# Fitting a minibinder to the helices of FliS

How do you cover a greasy patch while satisfying the polar groups around it? This site on FliS, a flagellar protein from Azospirillaceae, mixes leucines, isoleucines and glycines with tyrosines and charged arginines. Our binder has 74 residues, and each trial applies one or two swaps to the current lead, the best design so far. All structures and binding outcomes here are computed, not measured.

Target: MPSNPYSKATGAYRSANLTLPPVRGIAALLERCQQHAAAASRHAGEGSFDLYAREIDAAINILTGLSLYVGAYLPAPDAQGWQQMLSGLIMALGRSAAGQDVAQRVRACHDRIASLRLLWIKLAGFDRQEPPPLYPVPRRPLLAGDRHG

Starting binder: MLSKKELGGLLAFFIELVVVEGEDEEVAQAAFKEIVKKKTDLSDKEIDELFESMLEKFKENEDEGDDELNKLFS

This is the structural model for those sequences.
């Protein structure tokens, strides 16, 4: 799938990078989302489907919130690309129990979330390999301007 | 418009940004309200009360707040 929505979203997202506030916080939430998916896969493999459902819901909450956030705050082409990727992932997580091999289907979703998190980090400028601050994105006066490193 | 599930997800997203990741709560609350006002018929007051009550609960019982947030809107 070389010509996929990720490629289009990547280009558009880069041009709007200066307007994205909590980029480190969002990367951290996507990591929590990965952890929820991993736990859900484990619970499904163990037959603990009430625990599986809790973890799936937690993952979907993060992705749903992110989808609404990017829809509100990214330029429309960037937002649309991200929302398309997130919607597909939300649907796949929500339908994971409706098929066979639930643990494997959720593991596939986990891997997609991991890829999405890496994409977010790259587009937000973290791929310059600068370490994040000691704490996530607090209010910072230096972000009030159009600073560019 | 915004379903109950979507509202819960958006709330969870911003609460976690504030409590877990240290985002400015005034900024997060303003962003939450801006999105919700465009997509629901909730008043400013209803939106602020929802955000503030859930944030307070999460701040006081961080471990239990996460579980309650997930249960309330899942």
């Amino acid at each position: 799938m070389p010509s996929n929505p990720y490629s289009k979203a990547t280009g558009a997202y880069r041009s709007a990078n200066l307007t994205l506030p909590p980029v480190r916080g969002i990367a951290a939430l996507l990591e929590r989302c990965q952890q929820h998916a991993a736990a859900a896969s484990r619970h499904a493999g163990e037959g603990s489907f009430d625990l599986y459902a809790r973890e799936i819901d937690a993952a979907i909450n993060i992705l749903t919130g992110l989808s609404l956030y990017v829809g509100a705050y990214l330029p429309a082409p960037d937002a649309q690309g991200w929302q398309q990727m997130l919607s597909g992932l939300i649907m796949a997580l929500g339908r994971s129990a409706a098929g066979q091999d639930v643990a494997q289907r959720v593991r596939a979703c986990h891997d997609r979330i991991a890829s999405l998190r890496l994409l977010w980090i790259k587009l937000a400028g973290f791929d310059r390999q600068e370490p994040p601050p000691l704490y996530p994105v607090p209010r910072r006066p230096l972000l009030a301007g159009d600073r560019h490193g | 418009m915004l379903s109950k599930k979507e509202l819960g997800g958006l709330l969870a997203f911003f609460i976690e940004l504030v409590v877990v990741e240290g985002e400015d709560e005034e900024v997060a609350q303003a962003a939450f309200k801006e999105i919700v006002k465009k997509k629901t018929d909730l008043s400013d007051k209803e939106i602020d009360e929802l955000f503030e009550s859930m944030l307070e609960k999460f701040k006081e019982n961080e471990d239990e707040g996460d579980d309650e947030l997930n249960k309330l809107f899942s």

The binder's first helix supplies most of the starting interface, while its second reaches target A72 and Y73.

## 1. L17M and N70Q

Q: How do L17M and N70Q affect the binder?

A: The variant probably underperforms the starting design by far. In helix 1, L17 rests against target G25 and L29, whereas methionine only grazes the surface. In helix 4, Q70 trades a hydrogen bond with target N61 for one with the backbone of R54. Either swap could be responsible.

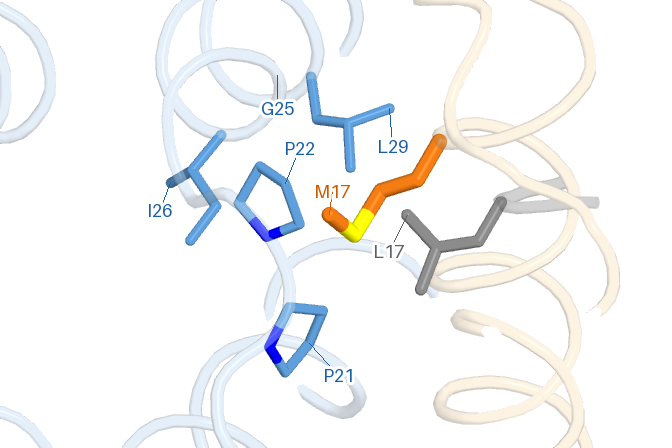
L17M near target G25 and L29, with the old side chain gray, the new one orange and target residues blue. The close-ups each come from a single predicted structure, whose polar contacts are dashed; the discussion ignores those that don't recur across predictions.

## 2. F14P and E34D

Q: Where does the F14P, E34D variant land?

A: Far below the current lead, by prediction. F14 lies against target Y69 and E34 hydrogen-bonds to target Y73, but the variant has no reliable placement. Proline may disrupt helix 1, though this pair cannot isolate its effect.

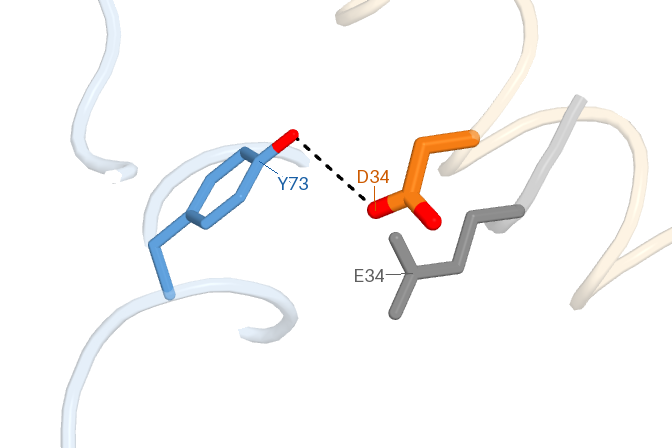
E34D beside target Y73.

## 3. F13Y

Q: Is F13Y affinity-enhancing, affinity-reducing or neutral?

A: Strongly affinity-reducing, as modelled. F13 nestles among target I26, L29, G65, L66 and Y69. With tyrosine, no convincing complex forms, plausibly because this greasy pocket cannot satisfy a buried hydroxyl.

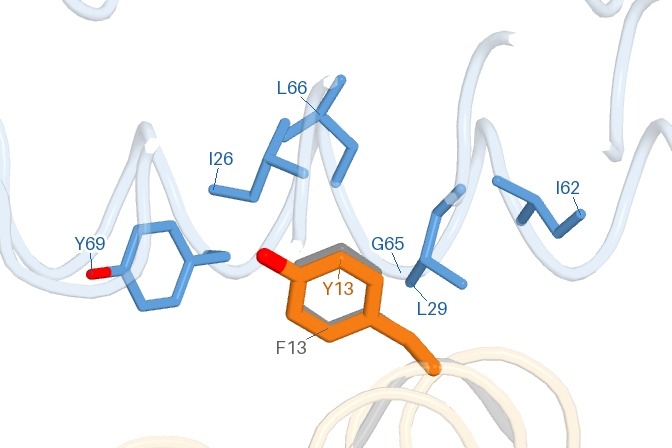
F13Y overlaid on the earlier pose, among target I26, L29, L66 and Y69.

## 4. E6T

Q: What does E6T do to affinity?

A: It sharply lowers predicted affinity. E6 leans on target T64, while the variant's position is uncertain. Threonine is shorter and less suited to helices, but the original contact hardly explains so large a loss.

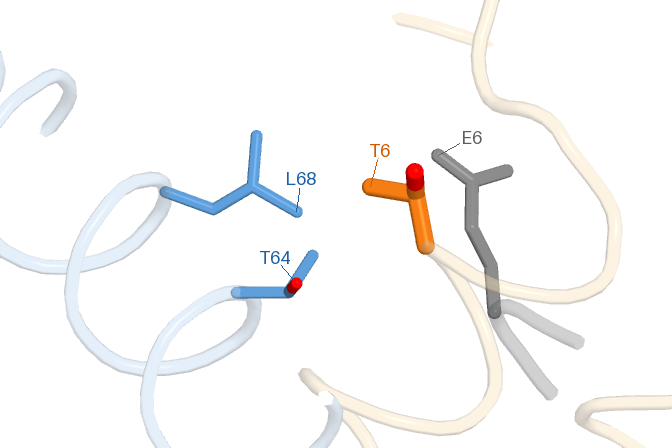
E6T near target T64 and L68.

## 5. A12V and E23V

Q: Are A12V and E23V worth making?

A: Probably not; binding is predicted to fall. V12 presses on target N61, which alanine only brushed, and loop residue 23 gains contact with target P21. The binder also shifts, and the added contacts do not explain the decline.

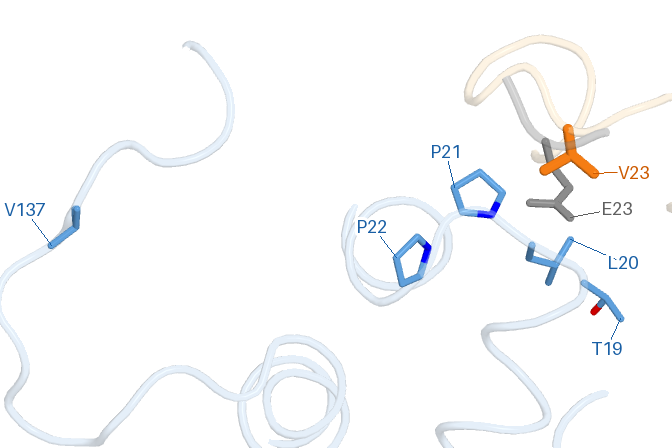
E23V near target P21 and P22.

## 6. F13L and K45E

Q: Do F13L and K45E make the binder stick better?

A: No, predicted binding is much worse, with no dependable pose. K45, in helix 3, has no steady target contact, so suspicion falls on position 13, where leucine may underfill the space the ring occupied.

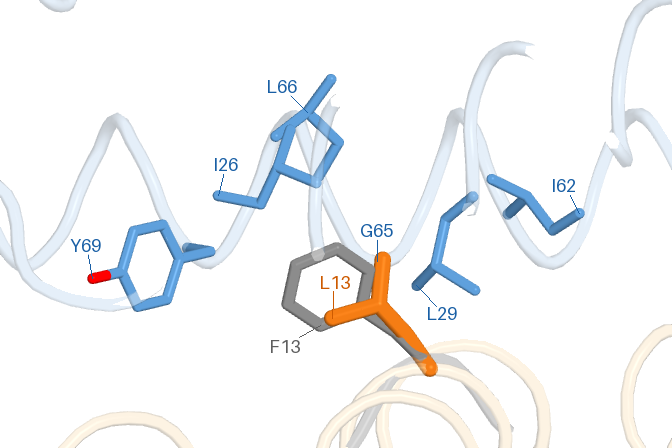
F13L overlaid on the earlier pose, among target I26, L29, L66 and Y69.

## 7. E16R and E34Q

Q: How does the binder fare with E16R and E34Q?

A: It probably falls far short of the current lead, and no clear binding mode emerges. E16 forms a salt bridge with target R32, so arginine could bring repulsion. E34Q also alters the partner of target Y73, leaving the blame unresolved.

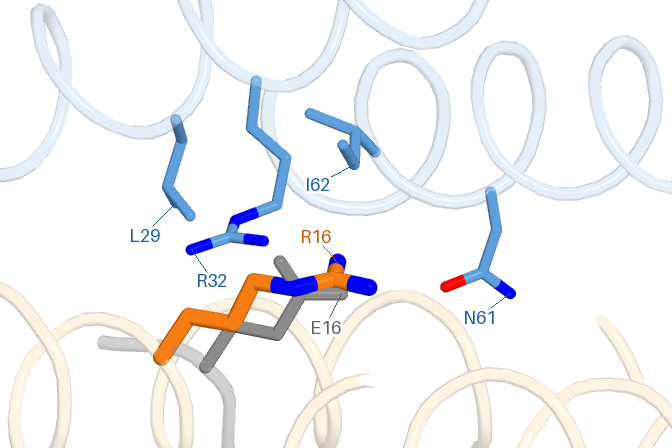
E16R near target L29 and R32.

## 8. E23K and E34K

Q: Where do E23K and E34K leave the design?

A: Far below the current lead in predicted binding, without a trustworthy pose. E23 has no steady partner, while E34 bonds to target Y73. Losing that bond, or adding positive charge near an arginine-bearing site, might be costly.

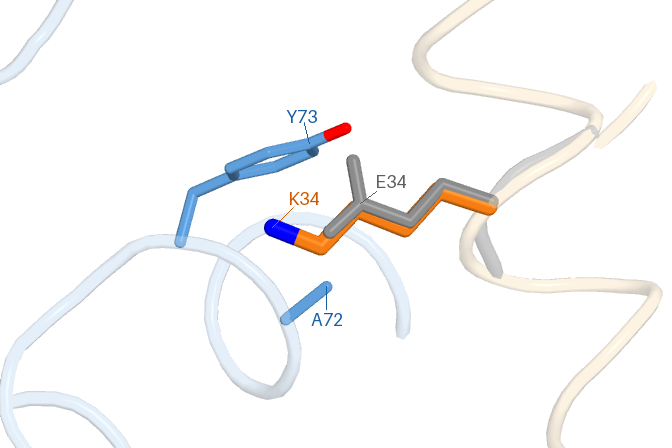
E34K overlaid on the earlier pose, beside target A72 and Y73.

## 9. E34D and K71I

Q: How should we classify E34D with K71I?

A: As affinity-enhancing, by prediction. The shorter D34 keeps the hydrogen bond to target Y73 but no longer packs against it, and the binder repositions. Residue 71, in helix 4, has no steady target contact before or after. The contacts leave the gain unexplained, but both swaps carry forward.

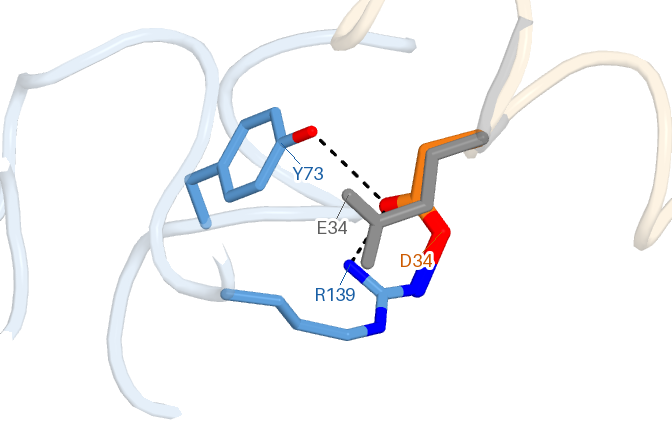
E34D near target Y73 and R139, with the old binder overlaid on the new pose.

## 10. L2V and V20E

Q: What do L2V and V20E do to affinity?

A: They lower computed affinity greatly. E20 adds a salt bridge to target R32, and binder K39 regains contact with target L68, but V2 scarcely reaches L68, where leucine sat firmly. Lost hydrophobic contact may outweigh the new charge pair.

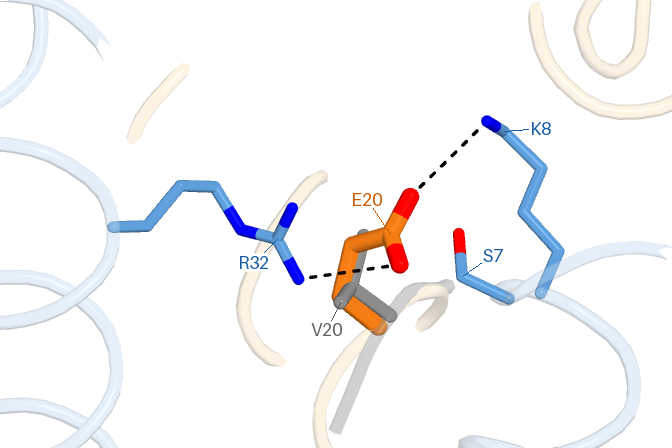
V20E near target R32, with the old binder overlaid on the new pose.

## 11. D24N

Q: Is D24N worth it?

A: Not for binding; little change is expected. Neither side chain steadily touches the target from this loop, which may be why removing the charge matters little. D24 stays.

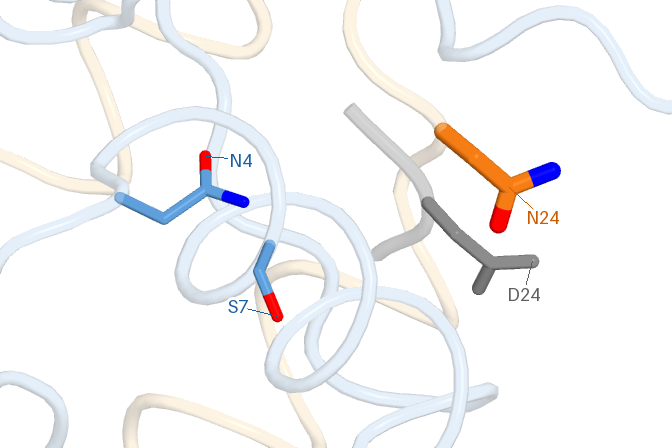
D24N with target N4 and S7.

## 12. L10M and A12L

Q: Do L10M and A12L tighten the binder's grip?

A: No, modelled binding is far weaker. L10 rests on target L68 and A12 skims target N61, but the variant cannot be placed reliably. Either new shape might fit poorly along helix 1.

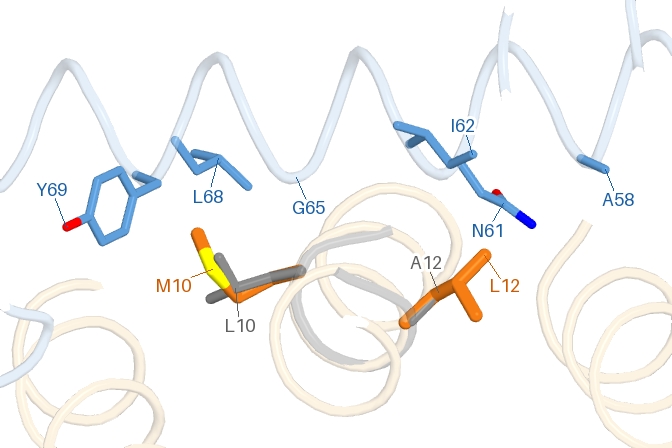
L10M and A12L overlaid on the earlier pose, near target N61, G65 and L68.

## 13. A12Y

Q: How does A12Y compare with the current lead?

A: It probably outperforms it. Where alanine hardly reached target N61, tyrosine lies across A58, N61 and I62. That broader coverage likely explains the gain, even as the binder shifts and its A31 leaves target Y73. The swap is kept.

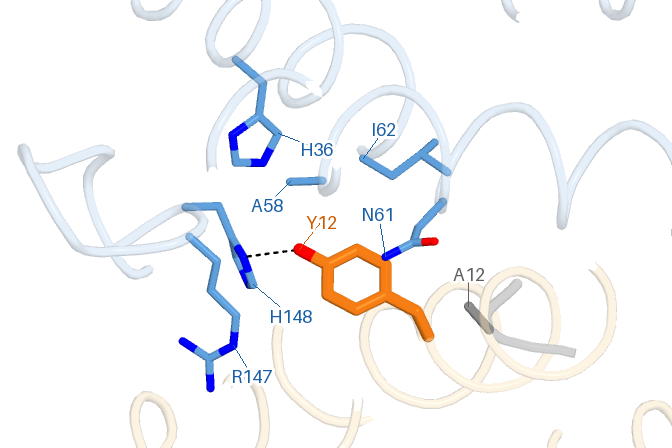
A12Y beside target A58, N61 and I62.

## 14. E21Q

Q: Where does the E21Q variant land?

A: About on par, by prediction. Glutamine sits against target G25 and A28 as glutamate does, suggesting that this contact needs no charge. The current lead keeps E21.

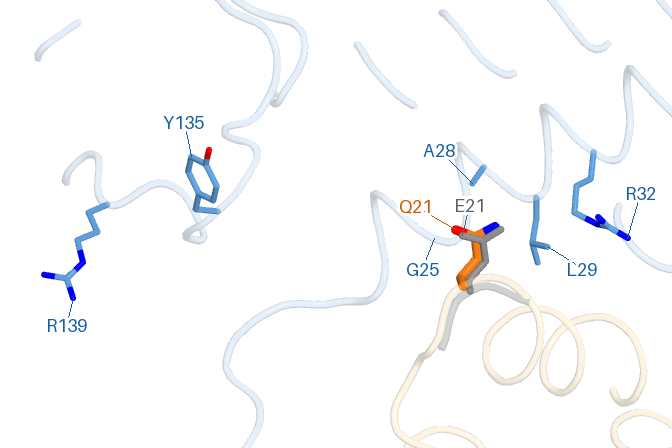
E21Q beside target G25 and A28.

## 15. Y12Q and V20Q

Q: Do Y12Q and V20Q enhance affinity, reduce it or neither?

A: They are predicted to reduce it. Q12 hydrogen-bonds to target N61 but gives up A58 and I62, while residue 20 still touches target R32. Losing the ring's coverage is the likelier cause, though the swaps are not separated.

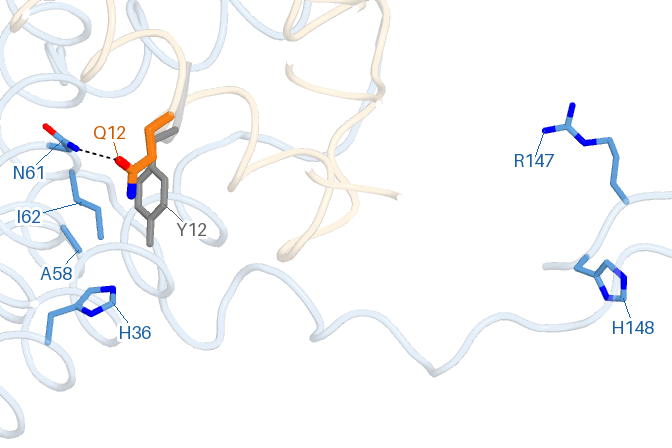
Y12Q beside target A58, N61 and I62.

## 16. V27E and D66Q

Q: What happens to affinity with V27E and D66Q?

A: It is predicted to rise. In helix 4, D66 forms a salt bridge with target R54; glutamine instead lies against that arginine and hydrogen-bonds to its backbone. Residue 27, in helix 2, has no steady target partner either way. Both swaps join the current lead, and neither earns sole credit.

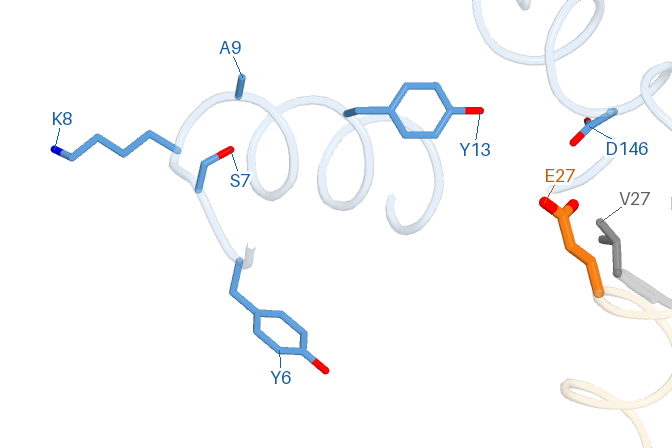
V27E with target Y6, S7 and K8.

## 17. I35V and Q66M

Q: Are I35V and Q66M worth adopting?

A: Probably not; weaker binding is expected. The smaller V35 nearly loses touch with target A72 and Y73, while M66 exchanges the hydrogen bond to target R54 for contact with D57 and A58. Either loss could matter.

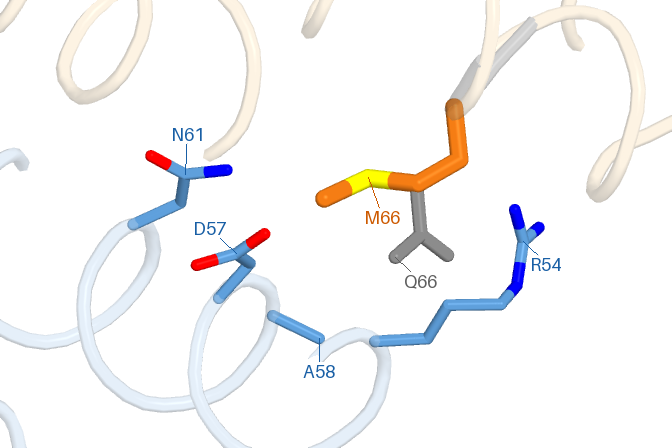
Q66M near target R54, D57 and A58, with the old binder overlaid on the new pose.

## 18. E23K and D34Y

Q: Do E23K and D34Y help the binder stick?

A: No, predicted binding stays roughly level. K23 settles against target P22, which glutamate only brushed, and Y34 replaces the hydrogen bond to target Y73 with packing. Binder E6 also regains target T64. Gains and losses may cancel, and the current lead stands.

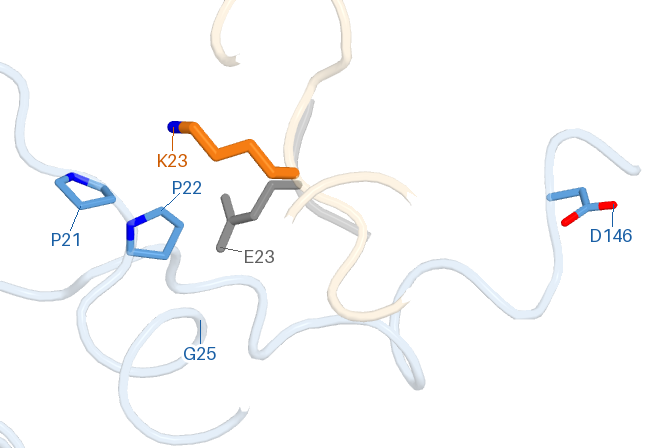
E23K near target P21, P22 and G25.

## The resulting design

The best design comes from trial 16 and carries A12Y, V27E, E34D, D66Q and K71I. It is predicted to bind far better than the start, with a confidently modelled interface.

Final binder: MLSKKELGGLLYFFIELVVVEGEDEEEAQAAFKDIVKKKTDLSDKEIDELFESMLEKFKENEDEGQDELNILFS

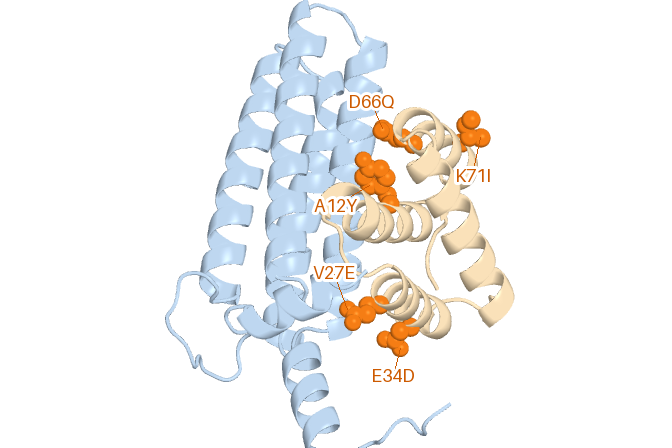
The final complex, with the target pale blue, the binder pale orange and side chains that differ from the start as orange spheres.

## What this target wants

The predictions favor a hydrophobic face on binder helix 1: L10 on target G65 and L68, F13 in the pocket around target I26 and L66, F14 on target Y69, and L17 on target G25 and L29. Tyrosine at binder position 12 extends that face and is the only gain traced to a single swap.

Around this core, they favor acids facing arginines: binder E16 and E62 for target R32, and binder D63 and D67 for target R54, whose backbone also bonds to binder Q66. Binder I35 and D34 hold target Y73, although that hydrogen bond appears replaceable. Charge seems optional at binder positions 21 and 24.

The clearest swaps to avoid are F13Y and E6T. Paired swaps also caution, less directly, against proline in helix 1, arginine at position 16, methionine at 10 or 17, and smaller side chains at 2, 13 or 35.